Engineer: The target is vinculin: GEVINQPMMMAARQLHDEARKWSSKGNDIIAAAKRMALLMAEMSRLVRGGSGTKRALIQCAKDIAKASDEVTRLAKEVAKQCTDKRIRTNLLQVCERIPTISTQLKILSTVKATMLGRTNISDEESEQATEMLVHNAQNLMQSVKETVREAEAASIKIRTDAGFTLRWVAKTPWYQ

The starting minibinder is: MSKKNKKYIKMLKQMYKYKKKMYELIMKLLDLLKKDDDDDDDDIEELKELAKLLKAGMKQDKKQMKKYMQ

Folding the sequences together gives this model.
């Protein structure tokens, strides 16, 4: 490139790198949510297993909780970068409950796993634990879906602001 | 009491009730496990810790309900 355009090229590159980092954080939230969905399908299968699936069920719940904590952490980072106060507030509100529901998932999964294969546990008790676990998992998935939707809305706003700035600074040569 | 506070209090009551159900389930399981002295002591200790966590959460839910009832 020509020396005359180096400051504009550097500014455009810095903006592109910042926008890409930000877009990558949004992709990380979606990736974490997709991992949760796969792990929830696995958990659904494990709760119907016998005592041999006890450790797998507990570990599956821990993996889901870890992914949901990652969603929450990334959502909060997105909220900090969003200049629209309404979008930021909505995002923080929807992700606020995730840690509580995630902790409850681990608790209920541990309870259910402990019941697996034991003959001194009544069908009523086992079914109650399963119903509570399923309800909790549905609530967690719903909270994460809402968080992803609000994080996407915030990400679009941040990218639109960055794209507007990029259009003003140096639109074309650095792409090529 | 505002509409927003009523909705929040309703949510806190549901959270409290749900934690109470989990606590009761854990206590029933602990009773069954203690009757069988051959059970894994690690499971018993983990369930005790989870019950303690639930009790603390229930206490916090009640504290929040009192704060918003005015």
């Amino acid at each position: 490139g020509e020396v005359i355009n180096q400051p504009m090229m550097m500014a455009a590159r810095q903006l592109h790198d910042e926008a890409r980092k930000w877009s990558s954080k949004g992709n990380d939230i979606i990736a974490a949510a997709k991992r949760m969905a796969l792990l929830m399908a696995e958990m659904s299968r494990l709760v119907r297993g016998g005592s041999g699936t006890k450790r797998a069920l507990i570990q599956c719940a821990k993996d889901i909780a870890k992914a949901s904590d990652e969603v929450t952490r990334l959502a909060k980072e997105v909220a900090k970068q969003c200049t629209d106060k309404r979008i930021r507030t909505n995002l923080l509100q929807v992700c606020e409950r995730i840690p509580t529901i995630s902790t409850q998932l681990k608790i209920l999964s541990t309870v259910k796993a402990t019941m697996l294969g034991r003959t001194n546990i009544s069908d009523e008790e086992s079914e109650q634990a399963t119903e509570m676990l399923v309800h909790n998992a549905q609530n967690l998935m719903q909270s994460v879906k809402e968080t992803v939707r609000e994080a996407e809305a915030a990400s679009i706003k941040i990218r639109t602001d960055a794209g507007f700035t990029l259009r003003w600074v140096a639109k074309t040569p650095w792409y090529q | 009491m505002s509409k927003k506070n009523k909705k929040y209090i309703k949510m806190l009551k549901q959270m409290y009730k749900y934690k109470k159900k989990m606590y009761e389930l854990i206590m029933k399981l602990l009773d069954l496990l203690k009757k069988d002295d051959d059970d894994d002591d690690d499971d018993i200790e983990e369930l005790k810790e989870l019950a303690k966590l639930l009790k603390a959460g229930m206490k916090q839910d009640k504290k929040q309900m009192k704060k918003y009832m005015q």

Analyst: All structures and binding outcomes here are computed predictions, not laboratory measurements.

Engineer: The first round makes binder substitutions M11E, Y18T and L50S. M11 grazes target R97, Y18 lies against target Q104 and M132, and L50 against I107 and T110. Hypothetically, is binding worse or better?

Analyst: Neither, by prediction, so the start remains the incumbent. E11 has no steady partner, T18 only brushes M132, and S50 keeps I107. New contacts, including a salt bridge from binder K28 to target E125, may compensate.

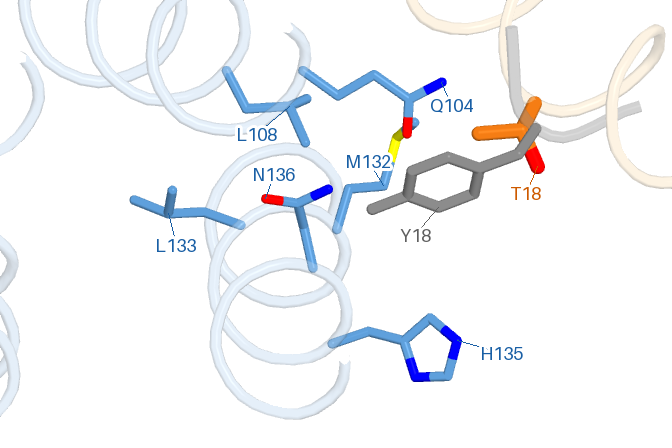
Y18T near target Q104 and M132, with the old side chain gray, the new one orange and target residues blue. In every panel, a dashed line is a polar contact in that particular model; the description keeps to bonds found in a majority of the models.

Engineer: Next come Y18V, M22Q and L50N. M22 sits against target Q104, L108 and M132. Is binding gained or reduced?

Analyst: Greatly reduced, in the model. V18 skims Q104, N50 keeps I107, and Q22 retains methionine's neighbors. Since positions 18 and 50 have just tolerated changes, I suspect the polar amide beside greasy L108 and M132.

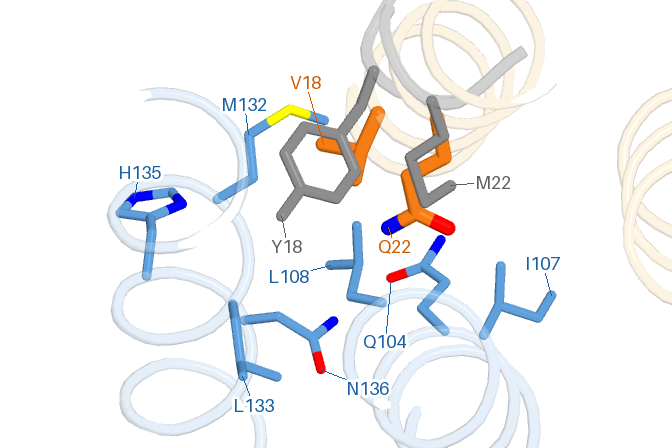
M22Q and Y18V with target Q104, L108 and M132.

Engineer: Take K19L with L32M. K19 has no steady partner, and L32 grazes target N120, I121 and E125. Beneficial, detrimental or neutral?

Analyst: Predicted to be strongly detrimental. The binder cannot be placed reliably, so there are no contacts to explain why.

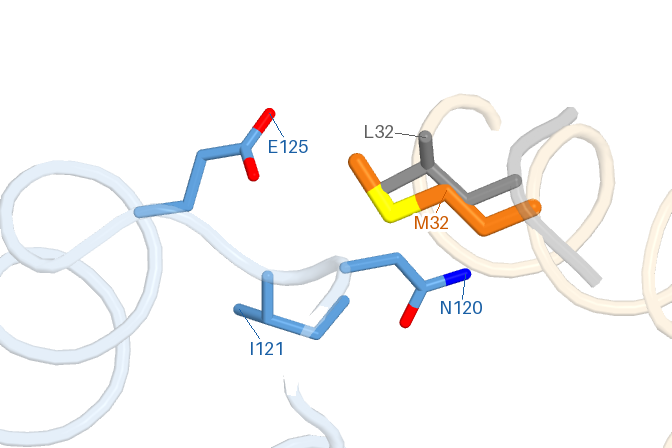
L32M with target N120, I121 and E125.

Engineer: Now K28I, L29Q and L53M. K28 brushes target E125, L29 nestles against V111, T114 and M115, and L53 has no steady contact. Is binding better, or not?

Analyst: It's predicted to be far worse, again without a trustworthy arrangement. Making L29 polar in a largely nonpolar patch is a plausible cause, but it isn't isolated.

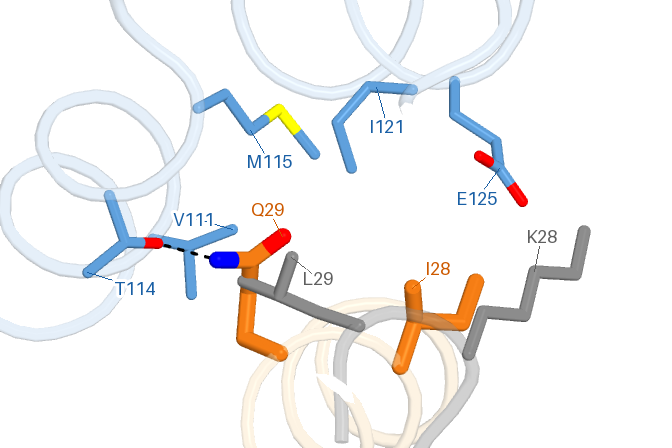
L29Q and K28I with target V111, T114, M115 and E125.

Engineer: Judge Y18F with E46F. Y18 hydrogen-bonds to the backbone of target M132, and E46 rests on target T110. Does binding drop?

Analyst: Yes, predicted binding drops. F18 touches Q104, L108, M132 and H135 but lacks the hydroxyl for that bond. F46 still meets T110, while binder L29 loses target M115. Either substitution could be responsible.

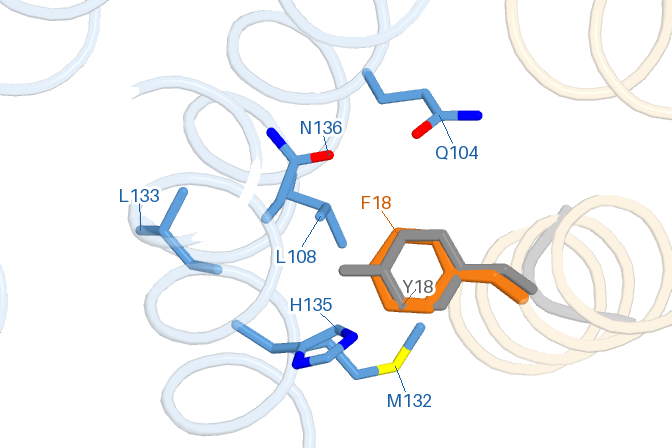
Y18F with target Q104, L108, M132 and H135.

Engineer: Consider M22I and K28R, where M22 meets target Q104, L108 and M132, and K28 just reaches E125. Are they likely to be harmful?

Analyst: No, they're predicted to be beneficial, and this becomes the incumbent. I22 keeps those neighbors with a stiffer, branched hydrocarbon, and R28 hydrogen-bonds to target Q128. Binder Y8 also gains a hydrogen bond to target E96. Firmer packing and arginine's reach may both contribute.

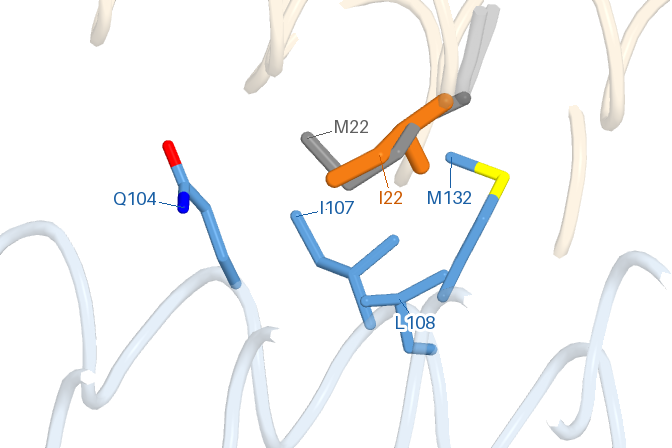
M22I with target Q104, I107, L108 and M132.

Engineer: On that design, M15 touches target T100, and K19 skims T100 and Q104. Would M15R with K19H make binding worse or better?

Analyst: Neither, the model says, so the incumbent stays. H19 hydrogen-bonds to Q104, but R15 only grazes T100 and binder Y8 loses target E96. These changes may cancel.

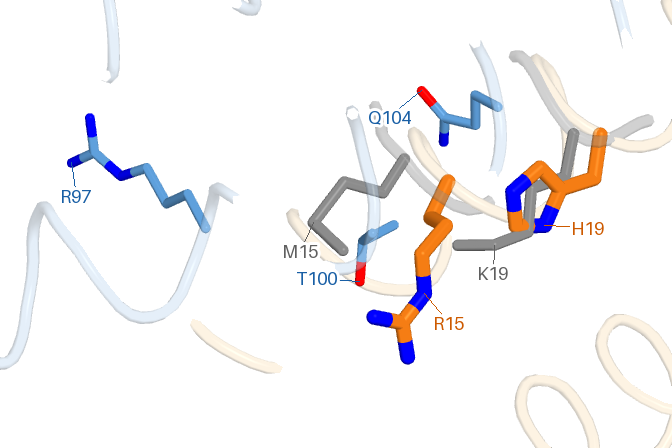
M15R and K19H with target R97, T100 and Q104.

Engineer: Next are Y18T, L25M and L32H. Y18 now contacts target L108, M132, H135 and N136; L25 meets V111 and A129; L32 meets I121. Is binding gained or reduced?

Analyst: Predicted binding is about unchanged, and nothing is kept. T18 gives up most of tyrosine's contact, while M25 spans target Q128, A129 and M132, and H32 hydrogen-bonds to N120 and E125. More hydrogen bonds need not mean a better design.

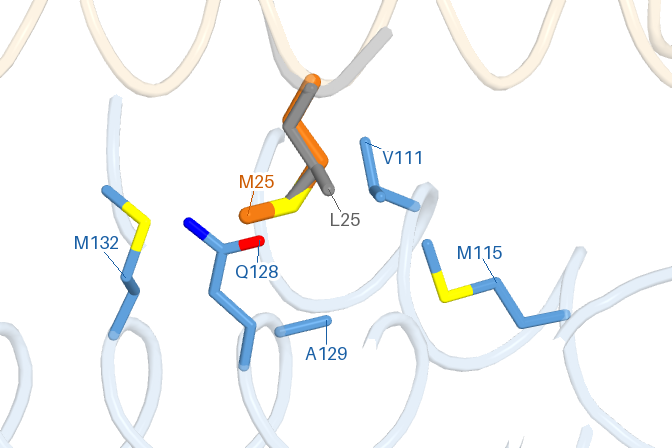
L25M with target V111, Q128, A129 and M132.

Engineer: Choose a label for M11E with K19H. M11 lies against target R97, and K19 brushes T100 and Q104.

Analyst: Detrimental, by prediction. H19 again bonds to Q104, but E11 finds no steady partner, and binder Y8 loses target E96. Trading methionine's packing for an unpaired charge may be the cost.

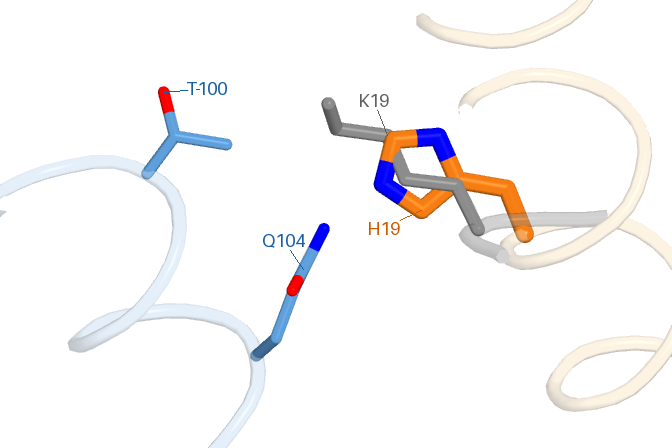
K19H with target T100 and Q104.

Engineer: K21 skims target M132, while D43 forms salt bridges with target K54 and R118 and touches T114. Is binding better after K21E and D43A?

Analyst: No, it's modelled as worse. E21 still skims M132, but alanine cannot make the salt bridges, and binder Y18 shifts from target M132 toward N139. The lost charge pairing is a likely cause, though K21E may share the blame.

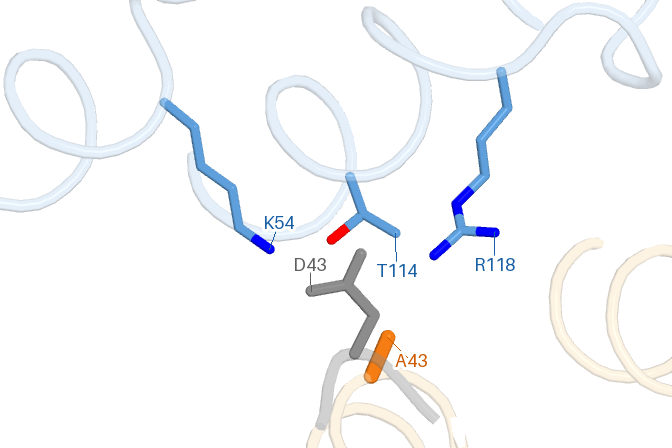
D43A with target K54, T114 and R118.

Engineer: Judge M11E and K19H again, now with L32D. The old residues lie by target R97, Q104 and I121, respectively. Does binding drop?

Analyst: Yes, it drops in the prediction. E11 hardly reaches R97, H19 bonds to Q104, and D32 puts negative charge near target E125. That looks unfavorable, but the other two substitutions already fared worse without it.

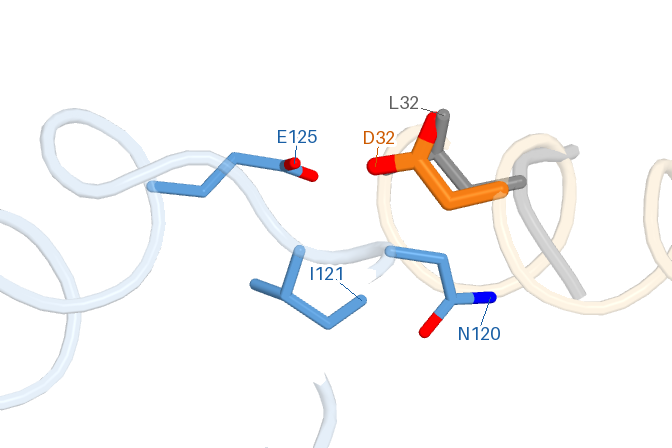
L32D with target N120, I121 and E125.

Engineer: Binder L29 rests against target T114 and M115, binder E46 against T110, and binder L54 against I107. Are L29N, E46Q and L54Q likely to be harmful?

Analyst: Yes, severely so, according to the model. N29 hydrogen-bonds to T114 but loses M115, Q46 keeps T110, and Q54 only brushes Q104 and I107. One hydrogen bond probably cannot repay the lost leucine packing.

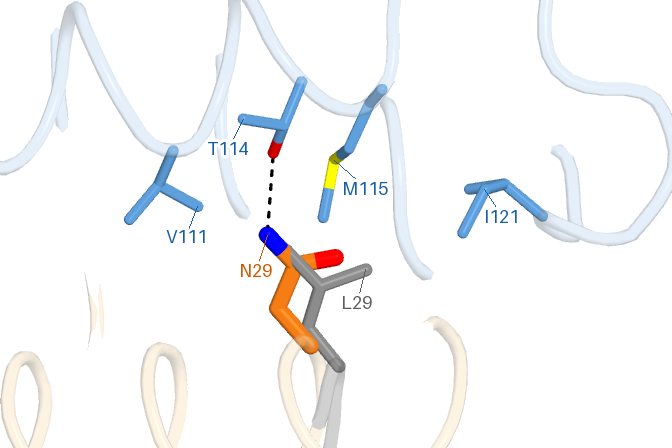
L29N with target V111, T114 and M115.

Engineer: Now Y18M, I22R and D36Q. Y18 and I22 share target L108 and M132, and D36 hydrogen-bonds to target N120. Would binding be worse or better?

Analyst: Much worse, as computed. M18 touches only Q104, and Q36 meets N120 without the bond. R22 bonds to Q104 but leaves M132 and brings charge beside L108. As with M22Q, I infer that position 22 dislikes polar groups.

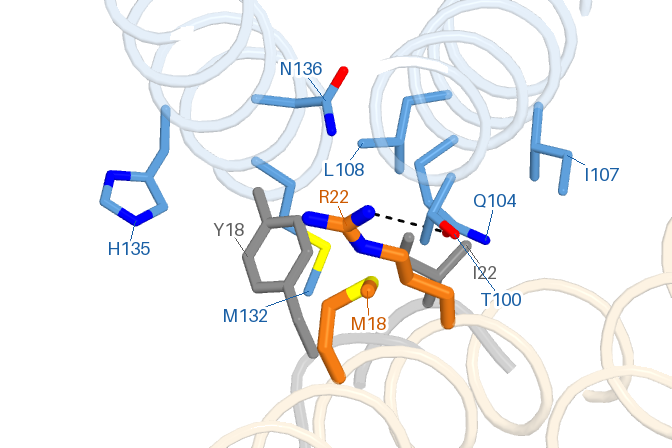
I22R and Y18M with target Q104, L108 and M132.

Engineer: K21 grazes target M132, and L29 covers T114 and M115. Is binding gained or reduced with K21E and L29A?

Analyst: Sharply reduced, the model predicts. E21 settles against M132, while A29 scarcely reaches M115. Alanine is nonpolar but short, so position 29 probably needs bulk too. Every replacement there has fared badly, though always alongside other substitutions.

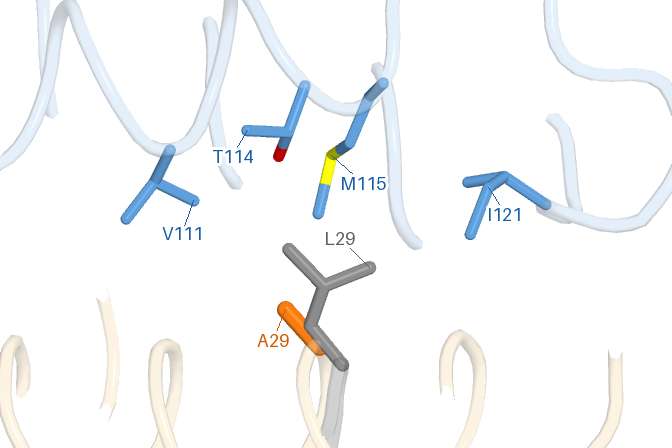
L29A with target V111, T114 and M115.

Engineer: Label Y18T with L25M, this time leaving L32 alone. Y18 meets target L108, M132, H135 and N136, and L25 meets V111 and A129.

Analyst: Neutral in the prediction, so the incumbent stands. M25 spreads across V111, M115, Q128, A129 and M132, perhaps offsetting T18, which merely skims Q104. The earlier L32H apparently added little.

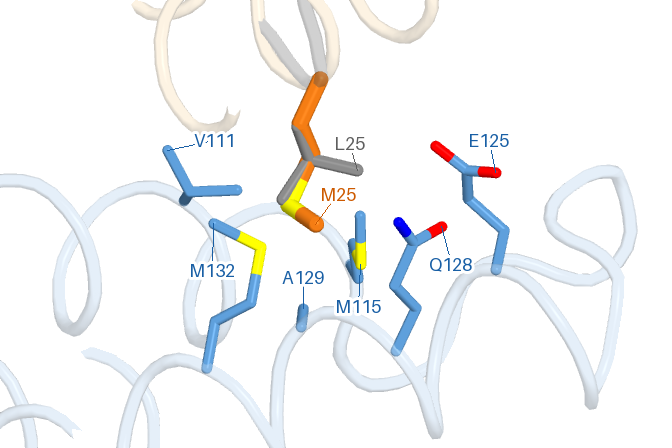
L25M with target V111, M115, Q128, A129 and M132.

Engineer: M11 touches target R97, M15 touches T100, and G57 has no steady partner. Is binding better after M11E, M15R and G57L, or not?

Analyst: Better, yes, by prediction, and this is the new incumbent. E11 forms a salt bridge with R97, and R15 forms one with target E96, despite lying near positive R97. Neither bridge appeared when these substitutions came separately, so they may work as a pair. L57 only grazes target T103, but replacing glycine could steady the binder's second helix.

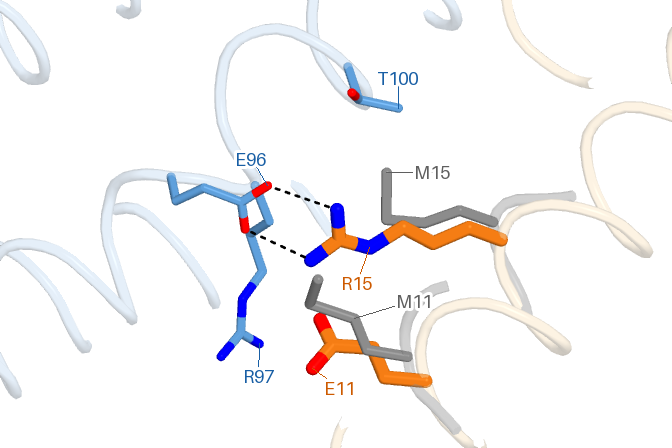
M15R and M11E with target E96, R97 and T100.

Engineer: Judge Y18T with Q60R on this incumbent. Y18 still bonds to the backbone of target M132, and Q60 has no steady contact. Does binding drop?

Analyst: No, predicted binding holds steady, and the incumbent stays. T18 just brushes target Q104, and R60 finds no partner. Despite its broad contact, the tyrosine seems dispensable.

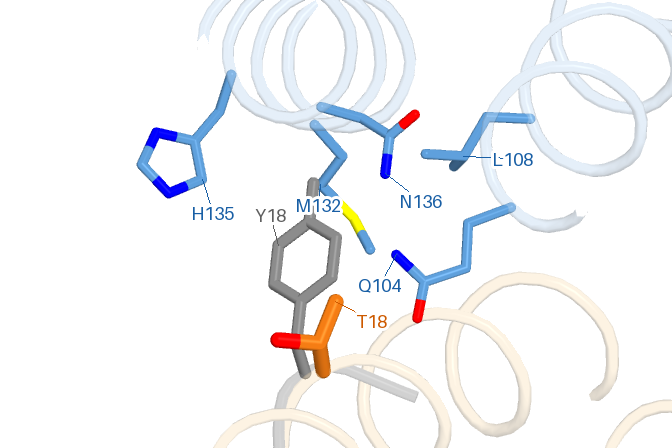
Y18T with target Q104, L108, M132, H135 and N136.

Engineer: L50 lies against target I107 and T110, and M65 has no steady contact. Are L50D and M65I likely to be harmful?

Analyst: No, they're expected to be neutral, and neither is kept. D50 retains I107, and I65 stays unengaged. Binder L29 and L47 gain contact with target V111, and binder L53 with T103, possibly compensating.

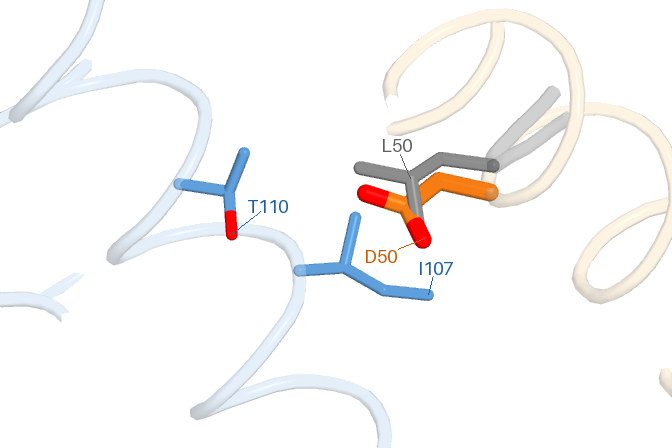
L50D with target I107 and T110.

Engineer: Which design is best overall?

Analyst: The one carrying M11E, M15R, M22I, K28R and G57L. It has a confidently modelled interface and is predicted to bind far better than the start.

Its sequence is: MSKKNKKYIKELKQRYKYKKKIYELIMRLLDLLKKDDDDDDDDIEELKELAKLLKALMKQDKKQMKKYMQ

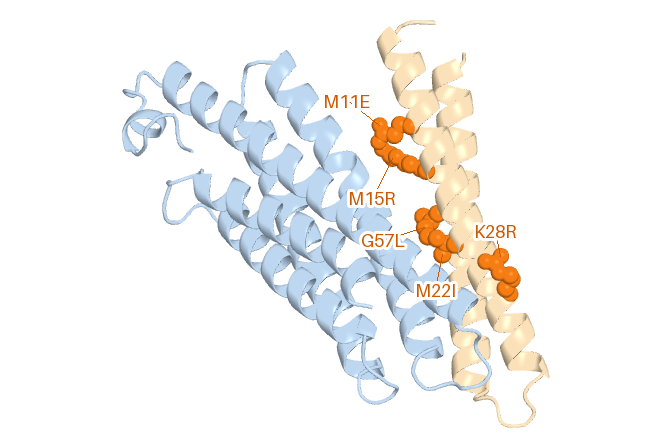
The final complex, with the target pale blue, the binder pale orange and side chains that differ from the start as orange spheres.

Engineer: What does this target want from a binder?

Analyst: The predictions favor a nonpolar core on the binder's first helix: isoleucine at 22 against target L108 and M132, and leucine at 29 against T114 and M115, with L25 and I26 covering V111. On the second helix, binder L54 meets target I107.

Around that core they favor matched charges: binder E11 and R15 together opposite target R97 and E96, binder R28 by target E125 and Q128, and binder D43 by target K54 and R118. Binder position 18 tolerates threonine, and 50 tolerates serine or aspartate.

They disfavor polar side chains at 22 or 29, shrinking 29, and removing the charge at 43, although each of these inferences rests on substitutions made in combination.